The target is protein-disulfide isomerase from Nitrospirota.

Target sequence: MRILLMLILAVSYFASGEPASGGQLFSPSPAFASGSCDTDCVKCHTISTEEVRNILAKIKAPDAKILKMQMSPARGLWEVSIDNKGQRGLFYVDFSKKYLISGSIIEVNAAINKTKERLDALNRDRRINRSLIPLKDALILGDKKAANKVIVFTDPDCPFCSKLHEEIKKVVEKRKDVAFYIKLFPLTKLHPDAYWKSKSIICEKSLKLLEDNFEKKPIPKPSCETGVIDRNIKLAGSLGISGTPTSIMPDGSVLTGSLPADKFIELIDSAKKKGAKK

Starting minibinder sequence: SEKEERIRKIAKIYAYEFLNIPPTPQSHQNFFASLLDFLTENFTKEQAEIFSDYFKEFVRSSSSLNLPQEEKDELLEDFEYIVKKRYEYKNQ

In silico complex, binder last:
């Protein structure tokens, strides 16, 4: 039951579209039977924000913001992107508007998850005001004088954070104009030891302790009392950051997850060239 | 047993849901957080272990273009650790 609320789209148990009443729509359009609709579905099929609002209300997300509505990669489906209290997601609605579909569309030939691509792009369109993020207590990887500062929210027990850390070390080796400011953000609901580990690491302000922990080496108990970790958790929540790793680029754009170093560099350079990125 | 068969059916539903969410760290982390709440509210430690064994079996045995086997193994390893830790903390 609660698992369906992780993706509001999984609460489709009672979501069904209302068929139009018959008499007012007395002539089925030839477009429903015409081959002309087969090549340009927008000519014969539409979906309105009001119709999507009705669907959202029925699946218990009436306050979600509609970010975008467009054709899905698969014919016969509309793609609806939403922001629900800072969490961005998408779902599909069939052209009859009777069914909501939660899941992934995978391009068969290339084995590419198109849904993931769209969700990643949707998250990159977010902008976070970087002036709201104190950097004084961050762990610094690279030169603090670097022109390009990337902020990374990291959980010391998150495997994806460990993978990203290996890649961003390669980035600073290749690019002396890039530095990473690491804000420890333990996902205490998932990783109960991450909180005390984060305190230990920040008490020493030690990248080495963070790296030791990523390598599964023991680290000491916290050597001080500090409010930094509690403030980081509260800060992440206020910014709509709900997962790790989360990177905030120099232009405030948001990346989630790990990327190879070369791809990360491409995105840093694209962030500096506003409007040049597709 | 009837109790184990019920657990197996529930694990199959959750495995299906897991394989159909977008394969992003945030989606997986949100899924596991919600699943942990469900387990601790409804299952004893022993029942959660039975659930976890079936959940892993169903995830591993599914063909998925979404998640290469290596990524499945990493996620399931993390899930197993997370469940173990949640039940250790529940008894405190």
């Amino acid at each position: 039951m609660r698992i369906l609320l992780m993706l509001i789209l999984a609460v489709s148990y009672f979501a069904s579209g209302e068929p139009a009443s018959g008499g007012q729509l007395f002539s089925p359009s030839p477009a429903f039977a015409s081959g002309s609709c087969d090549t340009d579905c927008v000519k014969c099929h539409t979906i309105s924000t009001e119709e999507v609002r009705n669907i959202l209300a029925k699946i218990k997300a009436p306050d979600a913001k509609i970010l975008k509505m467009q054709m899905s990669p698969a014919r016969g489906l509309w793609e609806v992107s939403i922001d629900n209290k800072g969490q961005r997601g998408l779902f599909y609605v069939d052209f009859s508007k009777k069914y909501l579909i939660s899941g992934s569309i995978i391009e068969v030939n290339a084995a590419i998850n198109k849904t993931k691509e769209r969700l990643d792009a949707l998250n990159r369109d977010r902008r976070i005001n970087r002036s709201l993020i104190p950097l004084k207590d961050a762990l610094i990887l690279g030169d603090k004088k670097a022109a390009n500062k990337v902020i990374v929210f990291t959980d010391p027990d998150c495997p994806f954070c460990s993978k990203l850390h290996e890649e961003i070390k390669k980035v600073v080796e290749k690019r002396k104009d890039v530095a990473f400011y690491i804000k420890l953000f333990p996902l205490t609901k998932l990783h109960p030891d991450a909180y005390w580990k984060s305190k230990s690491i920040i008490c020493e302000k030690s990248l080495k302790l963070l790296e030791d922990n990523f390598e599964k080496k023991p680290i000491p108990k916290p050597s001080c009392e500090t409010g930094v970790i509690d403030r980081n958790i509260k800060l992440a929540g206020s910014l709509g950051i709900s997962g790790t790793p989360t990177s905030i680029m120099p232009d405030g754009s948001v990346l989630t997850g790990s990327l190879p170093a070369d791809k990360f560099i491409e995105l840093i350079d694209s962030a500096k060239k506003k409007g040049a990125k597709k | 047993s009837e109790k184990e068969e019920r657990i197996r059916k529930i694990a199959k539903i959750y495995a299906y849901e897991f394989l159909n969410i977008p394969p992003t760290p945030q989606s997986h982390q949100n899924f596991f957080a919600s699943l942990l709440d469900f387990l601790t509210e409804n299952f004893t430690k022993e029942q959660a272990e039975i659930f976890s064994d079936y959940f892993k079996e169903f995830v591993r045995s599914s063909s998925s273009l979404n998640l290469p086997q290596e990524e499945k193994d990493e996620l399931l390893e993390d899930f197993e650790y997370i469940v173990k830790k949640r039940y250790e903390y529940k008894n405190q």

All structures here are computed, so every effect on binding is a prediction, not a measurement.

Q: What does F31→Y, in the binder's second helix, do to the starting design?

A: Predicted affinity is about the same. F31 lies against target I3 and M6, whereas the more polar tyrosine finds no lasting partner. The binder shifts, and its Y81 gains a hydrogen bond to target D193, which may offset the loss. The starting design remains the parent, the best design so far.

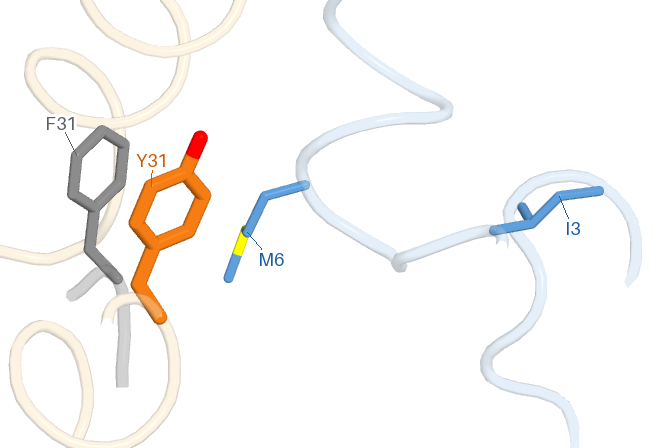
F31→Y beside target I3 and M6, with the old side chain gray, the new one orange and target residues blue. Throughout, dashed lines are the polar contacts of just the one model drawn; the discussion ignores those that don't recur across predictions.

Q: How does a candidate combining Q26→L in helix 2 with L65→N in a loop fare?

A: Computed binding goes down sharply. In the parent, Q26 rests against target G243 and L65 against target I106. The candidate has no reliable placement on the target, so its contacts cannot be read. Putting a polar amide beside an isoleucine could be costly, but either edit may be responsible, and neither is kept.

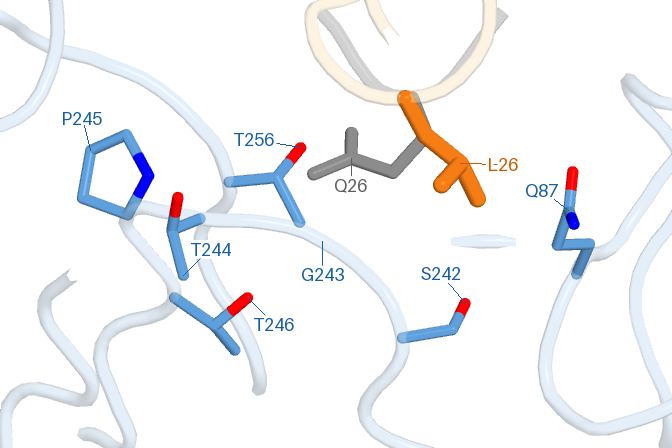
Q26→L with nearby target residues, including Q87, G243 and T244.

Q: What about Q29→L in helix 2 together with R86→Y in helix 4?

A: The pair is predicted to impair binding severely. Binder Q29 nestles against target L187 and L190 while hydrogen bonding to the backbone of T244, and binder R86 bonds to the backbone of target K189. A leucine side chain cannot hydrogen bond, and tyrosine lacks arginine's charge and flexibility. With the candidate's position uncertain, the loss cannot be assigned to either edit. The parent stands.

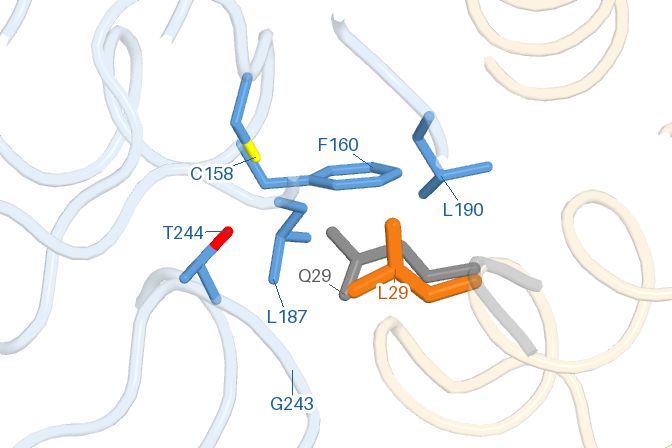
Q29→L, with the candidate laid onto the parent's pose, near target L187, L190 and T244.

Q: What happens with Y14→E in helix 1?

A: Computed binding hardly moves. The tyrosine's contact with target I3 gives way to a salt bridge between the glutamate and target R2. This looks like an even trade of nonpolar contact for charge pairing, and the edit is not carried forward.

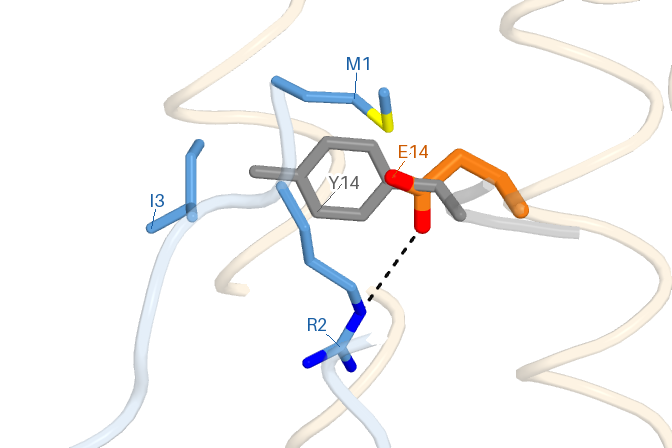
Y14→E beside target M1, R2 and I3.

Q: What comes of pairing E2→K in helix 1 with I82→L in helix 4?

A: Predicted affinity increases. Binder position 2 has no persistent contact with the target before or after. I82 touches target L190 and H191, while L82 touches only L190 in a shifted pose. These contacts do not explain the gain. Leucine generally suits a helix better than isoleucine, and lysine changes the binder's charge, but neither edit is tested alone. Both enter the new parent.

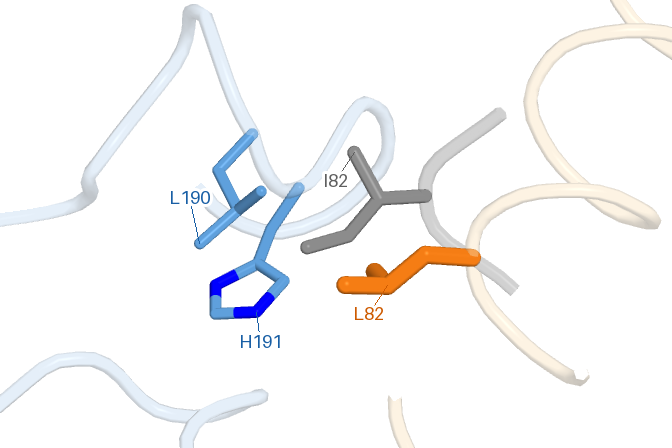
I82→L beside target L190 and H191.

Q: Does S34→N in helix 2 change anything?

A: Predicted affinity stays roughly level. The serine has no regular partner, while the longer asparagine hydrogen bonds to target K189. As the binder shifts, its A33 also meets K189, but its P25 loses contact with target G257. The gains and the loss may cancel, and the parent keeps S34.

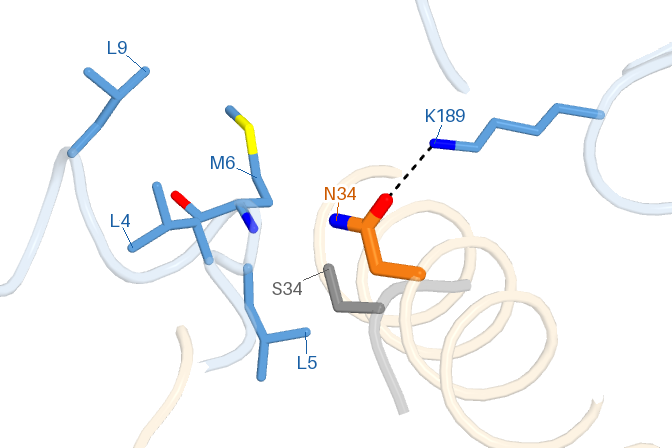
S34→N with nearby target residues, including M6 and K189.

Q: And Y89→V, near the end of helix 4?

A: This leaves computed binding essentially unchanged. The tyrosine leans on target P192 and hydrogen bonds to D193. Valine keeps only the proline contact, with a shift in pose, suggesting that the hydrogen bond contributes little. The parent retains Y89.

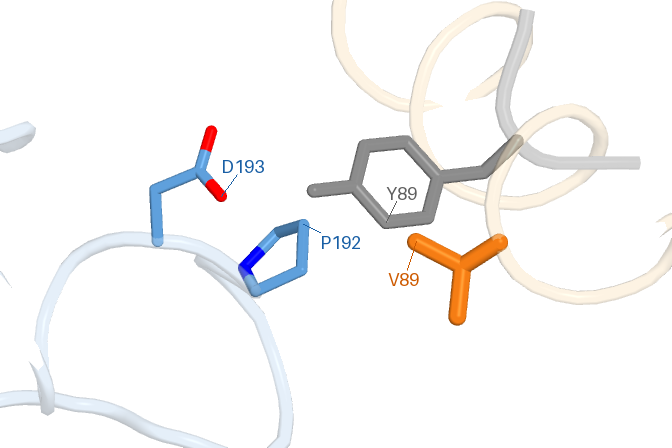
Y89→V beside target P192 and D193.

Q: What is the effect of H28→Y in helix 2?

A: The edit is predicted to improve binding. Histidine makes no sustained contact here, but tyrosine reaches target F160, and the pose adjusts so that binder P25 meets F160 too. An aromatic ring and a proline both suit the nonpolar surface of a phenylalanine, so covering it more fully probably explains the gain. This candidate becomes the parent.

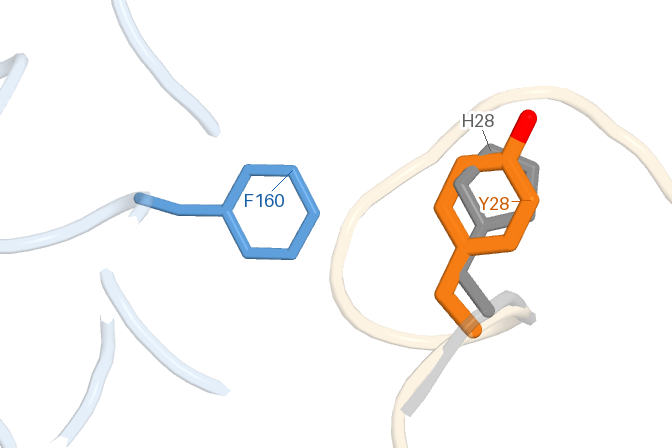
H28→Y beside target F160.

Q: How does the binder respond to F32→L, also in helix 2?

A: Computed binding goes down. Both side chains only graze target L190. The pose shifts, and binder D78 gains a hydrogen bond to target H191 while binder L82 comes against the same histidine, so the contacts offer no clear reason for the decline. The larger ring may help support the binder's own structure. F32 stays.

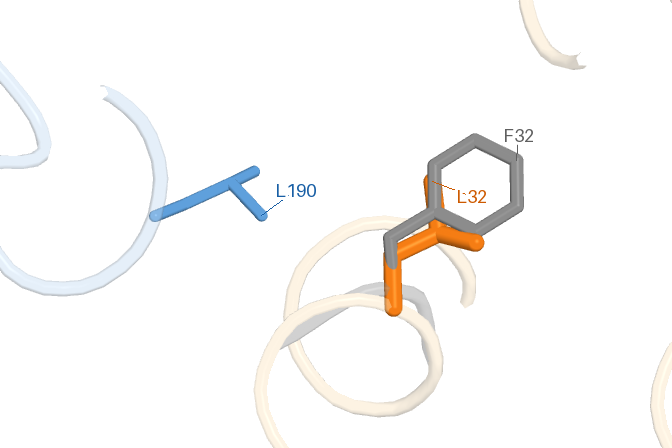
F32→L beside target L190.

Q: What does S63→P do in a binder loop?

A: It makes no appreciable difference to predicted affinity. Neither residue holds a contact with the target. Proline restricts the backbone and the pose does shift, but the interface seems to tolerate this. The edit is set aside.

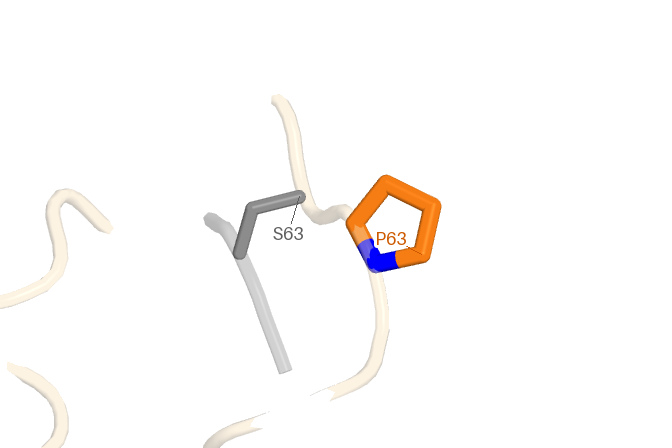
S63→P, with no target residue near enough to be drawn.

Q: How do Q29→E and A33→Q work together in helix 2?

A: Predicted affinity decreases steeply. E29 keeps the glutamine's contacts with target L187 and L190 and its hydrogen bonds to T244, including the one to the backbone. A33 only brushes target L190, whereas Q33 lies against target K189. Binder N30 and N66 also gain hydrogen bonds, to target Q87 and S104 respectively.

The contacts alone would not suggest a loss. One possibility is the cost of burying a negative charge beside leucines, though the added bulk at position 33 could also matter. Both edits are dropped.

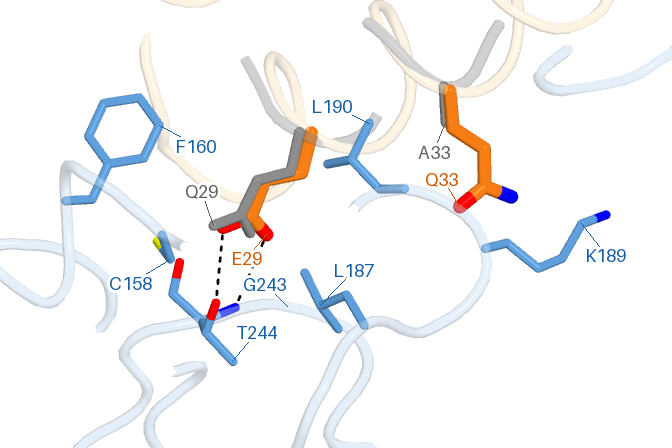
Q29→E and A33→Q near target residues including L187, K189, L190 and T244.

Q: What does Q29→W do on its own?

A: It is predicted to impair binding greatly. The glutamine fits against target L187 and L190 and bonds to T244, but with tryptophan the binder has no dependable modelled position. The bulky ring probably cannot reproduce that fit and hydrogen bonding. Together with the leucine and glutamate candidates, this suggests a site that wants a slender, neutral, polar side chain, although only here is the position changed alone. Q29 remains.

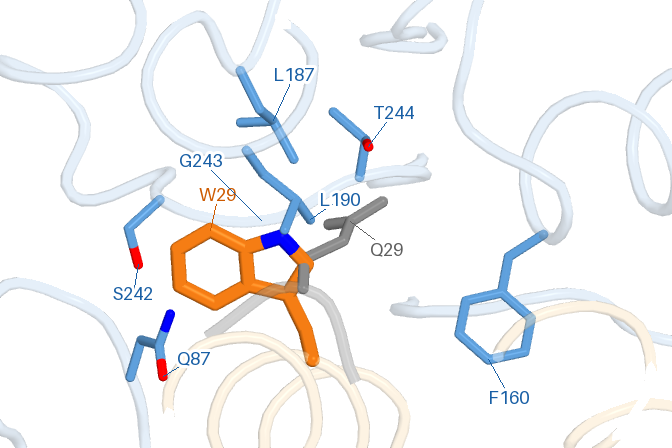
Q29→W among target residues including F160, L187, L190 and T244.

Q: What follows from D78→Y in helix 4?

A: Computed binding goes up. The parent's aspartate touches only target P159. Tyrosine keeps that contact, extends across F160 and H191, and hydrogen bonds to H191. The pose shifts, bringing binder N66 against target I106. A broad ring with a polar tip plausibly suits this patch of proline and aromatic side chains better than a short, charged group does. Y78 is carried into the new parent.

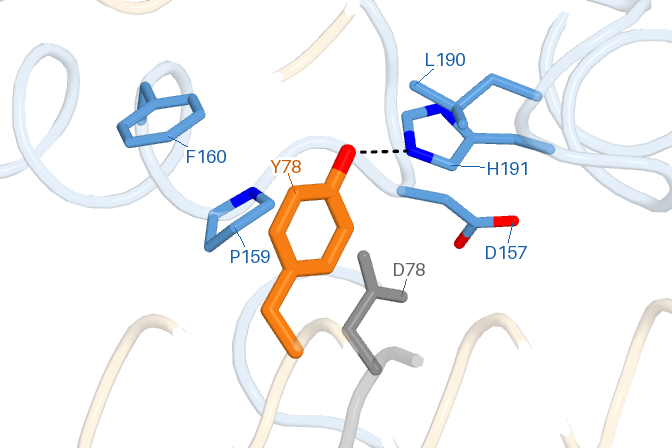
D78→Y near target residues including P159, F160 and H191.

Q: Does T24→I, in the loop before helix 2, make a difference?

A: Predicted affinity holds about steady. Threonine skims target L119, while isoleucine settles against target K116. A lysine's hydrocarbon stem can accept a nonpolar neighbor, but this contact appears to add little. The parent keeps T24.

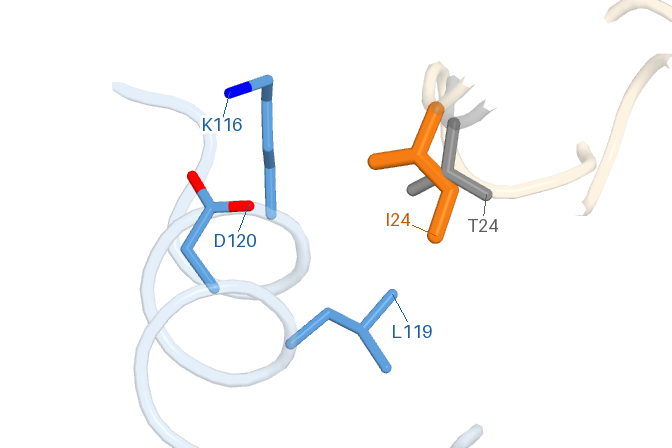
T24→I beside target K116, L119 and D120.

Q: What happens when A33→G in helix 2 is combined with K85→L in helix 4?

A: Computed binding goes down by a wide margin, and the binder adopts a different pose. In the parent, A33 lightly touches target L190, while K85 lies against target P192 and forms a salt bridge with D193. In the candidate, G33 grazes target R124, and L85 sits against target L187 and L190, the leucines that binder Q29 covers in the parent. Losing the salt bridge could release helix 4, and glycine could loosen helix 2, but their effects cannot be separated. Neither edit is kept.

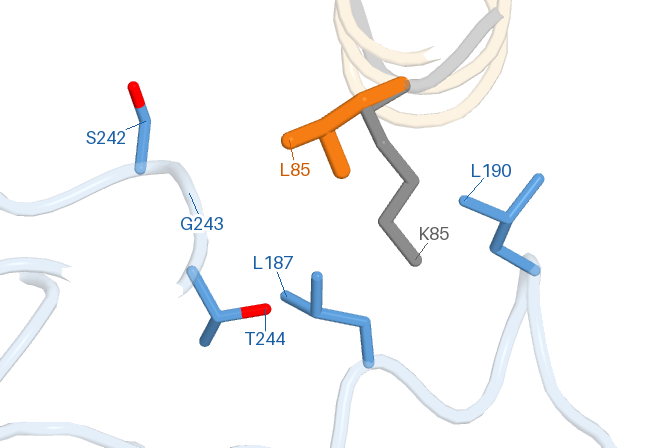
K85→L, with the parent laid onto the new pose, near target residues including L187, L190 and T244.

The best design overall carries E2→K, H28→Y, D78→Y and I82→L. Its predicted binding is far better than that of the starting design, and its interface is modelled with confidence.

Final sequence: SKKEERIRKIAKIYAYEFLNIPPTPQSYQNFFASLLDFLTENFTKEQAEIFSDYFKEFVRSSSSLNLPQEEKDELLEYFEYLVKKRYEYKNQ

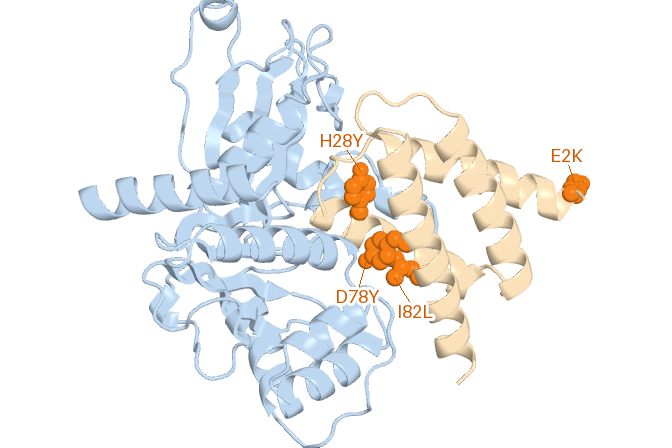
The final complex, with the target pale blue, the binder pale orange and side chains that differ from the start shown as orange spheres.

For this target, the predictions favor an interface carried mainly by binder helices 2 and 4. The clearest gains come from tyrosines at binder positions 28 and 78, which join P25 and L75 around target F160, with Y78 also reaching target P159 and H191. Position 29 appears to need glutamine, which combines contact with target L187 and L190 with hydrogen bonds to T244. Phenylalanine is preferred to leucine at position 32.

On less direct evidence from paired edits, the predictions favor leucine at 82 against target L190, lysine at 85 opposite target D193, arginine at 86 by the target K189 backbone, and keeping K2, Q26, A33 and L65. Binder positions 14, 24, 31, 34, 63 and 89 tolerate the substitutions tried. The models argue against bulk at position 29, and more tentatively against negative charge there or the removal of polar anchors at 29, 85 and 86. An extra hydrogen bond is not enough by itself to raise predicted affinity, and the best-supported route is aromatic coverage of target F160.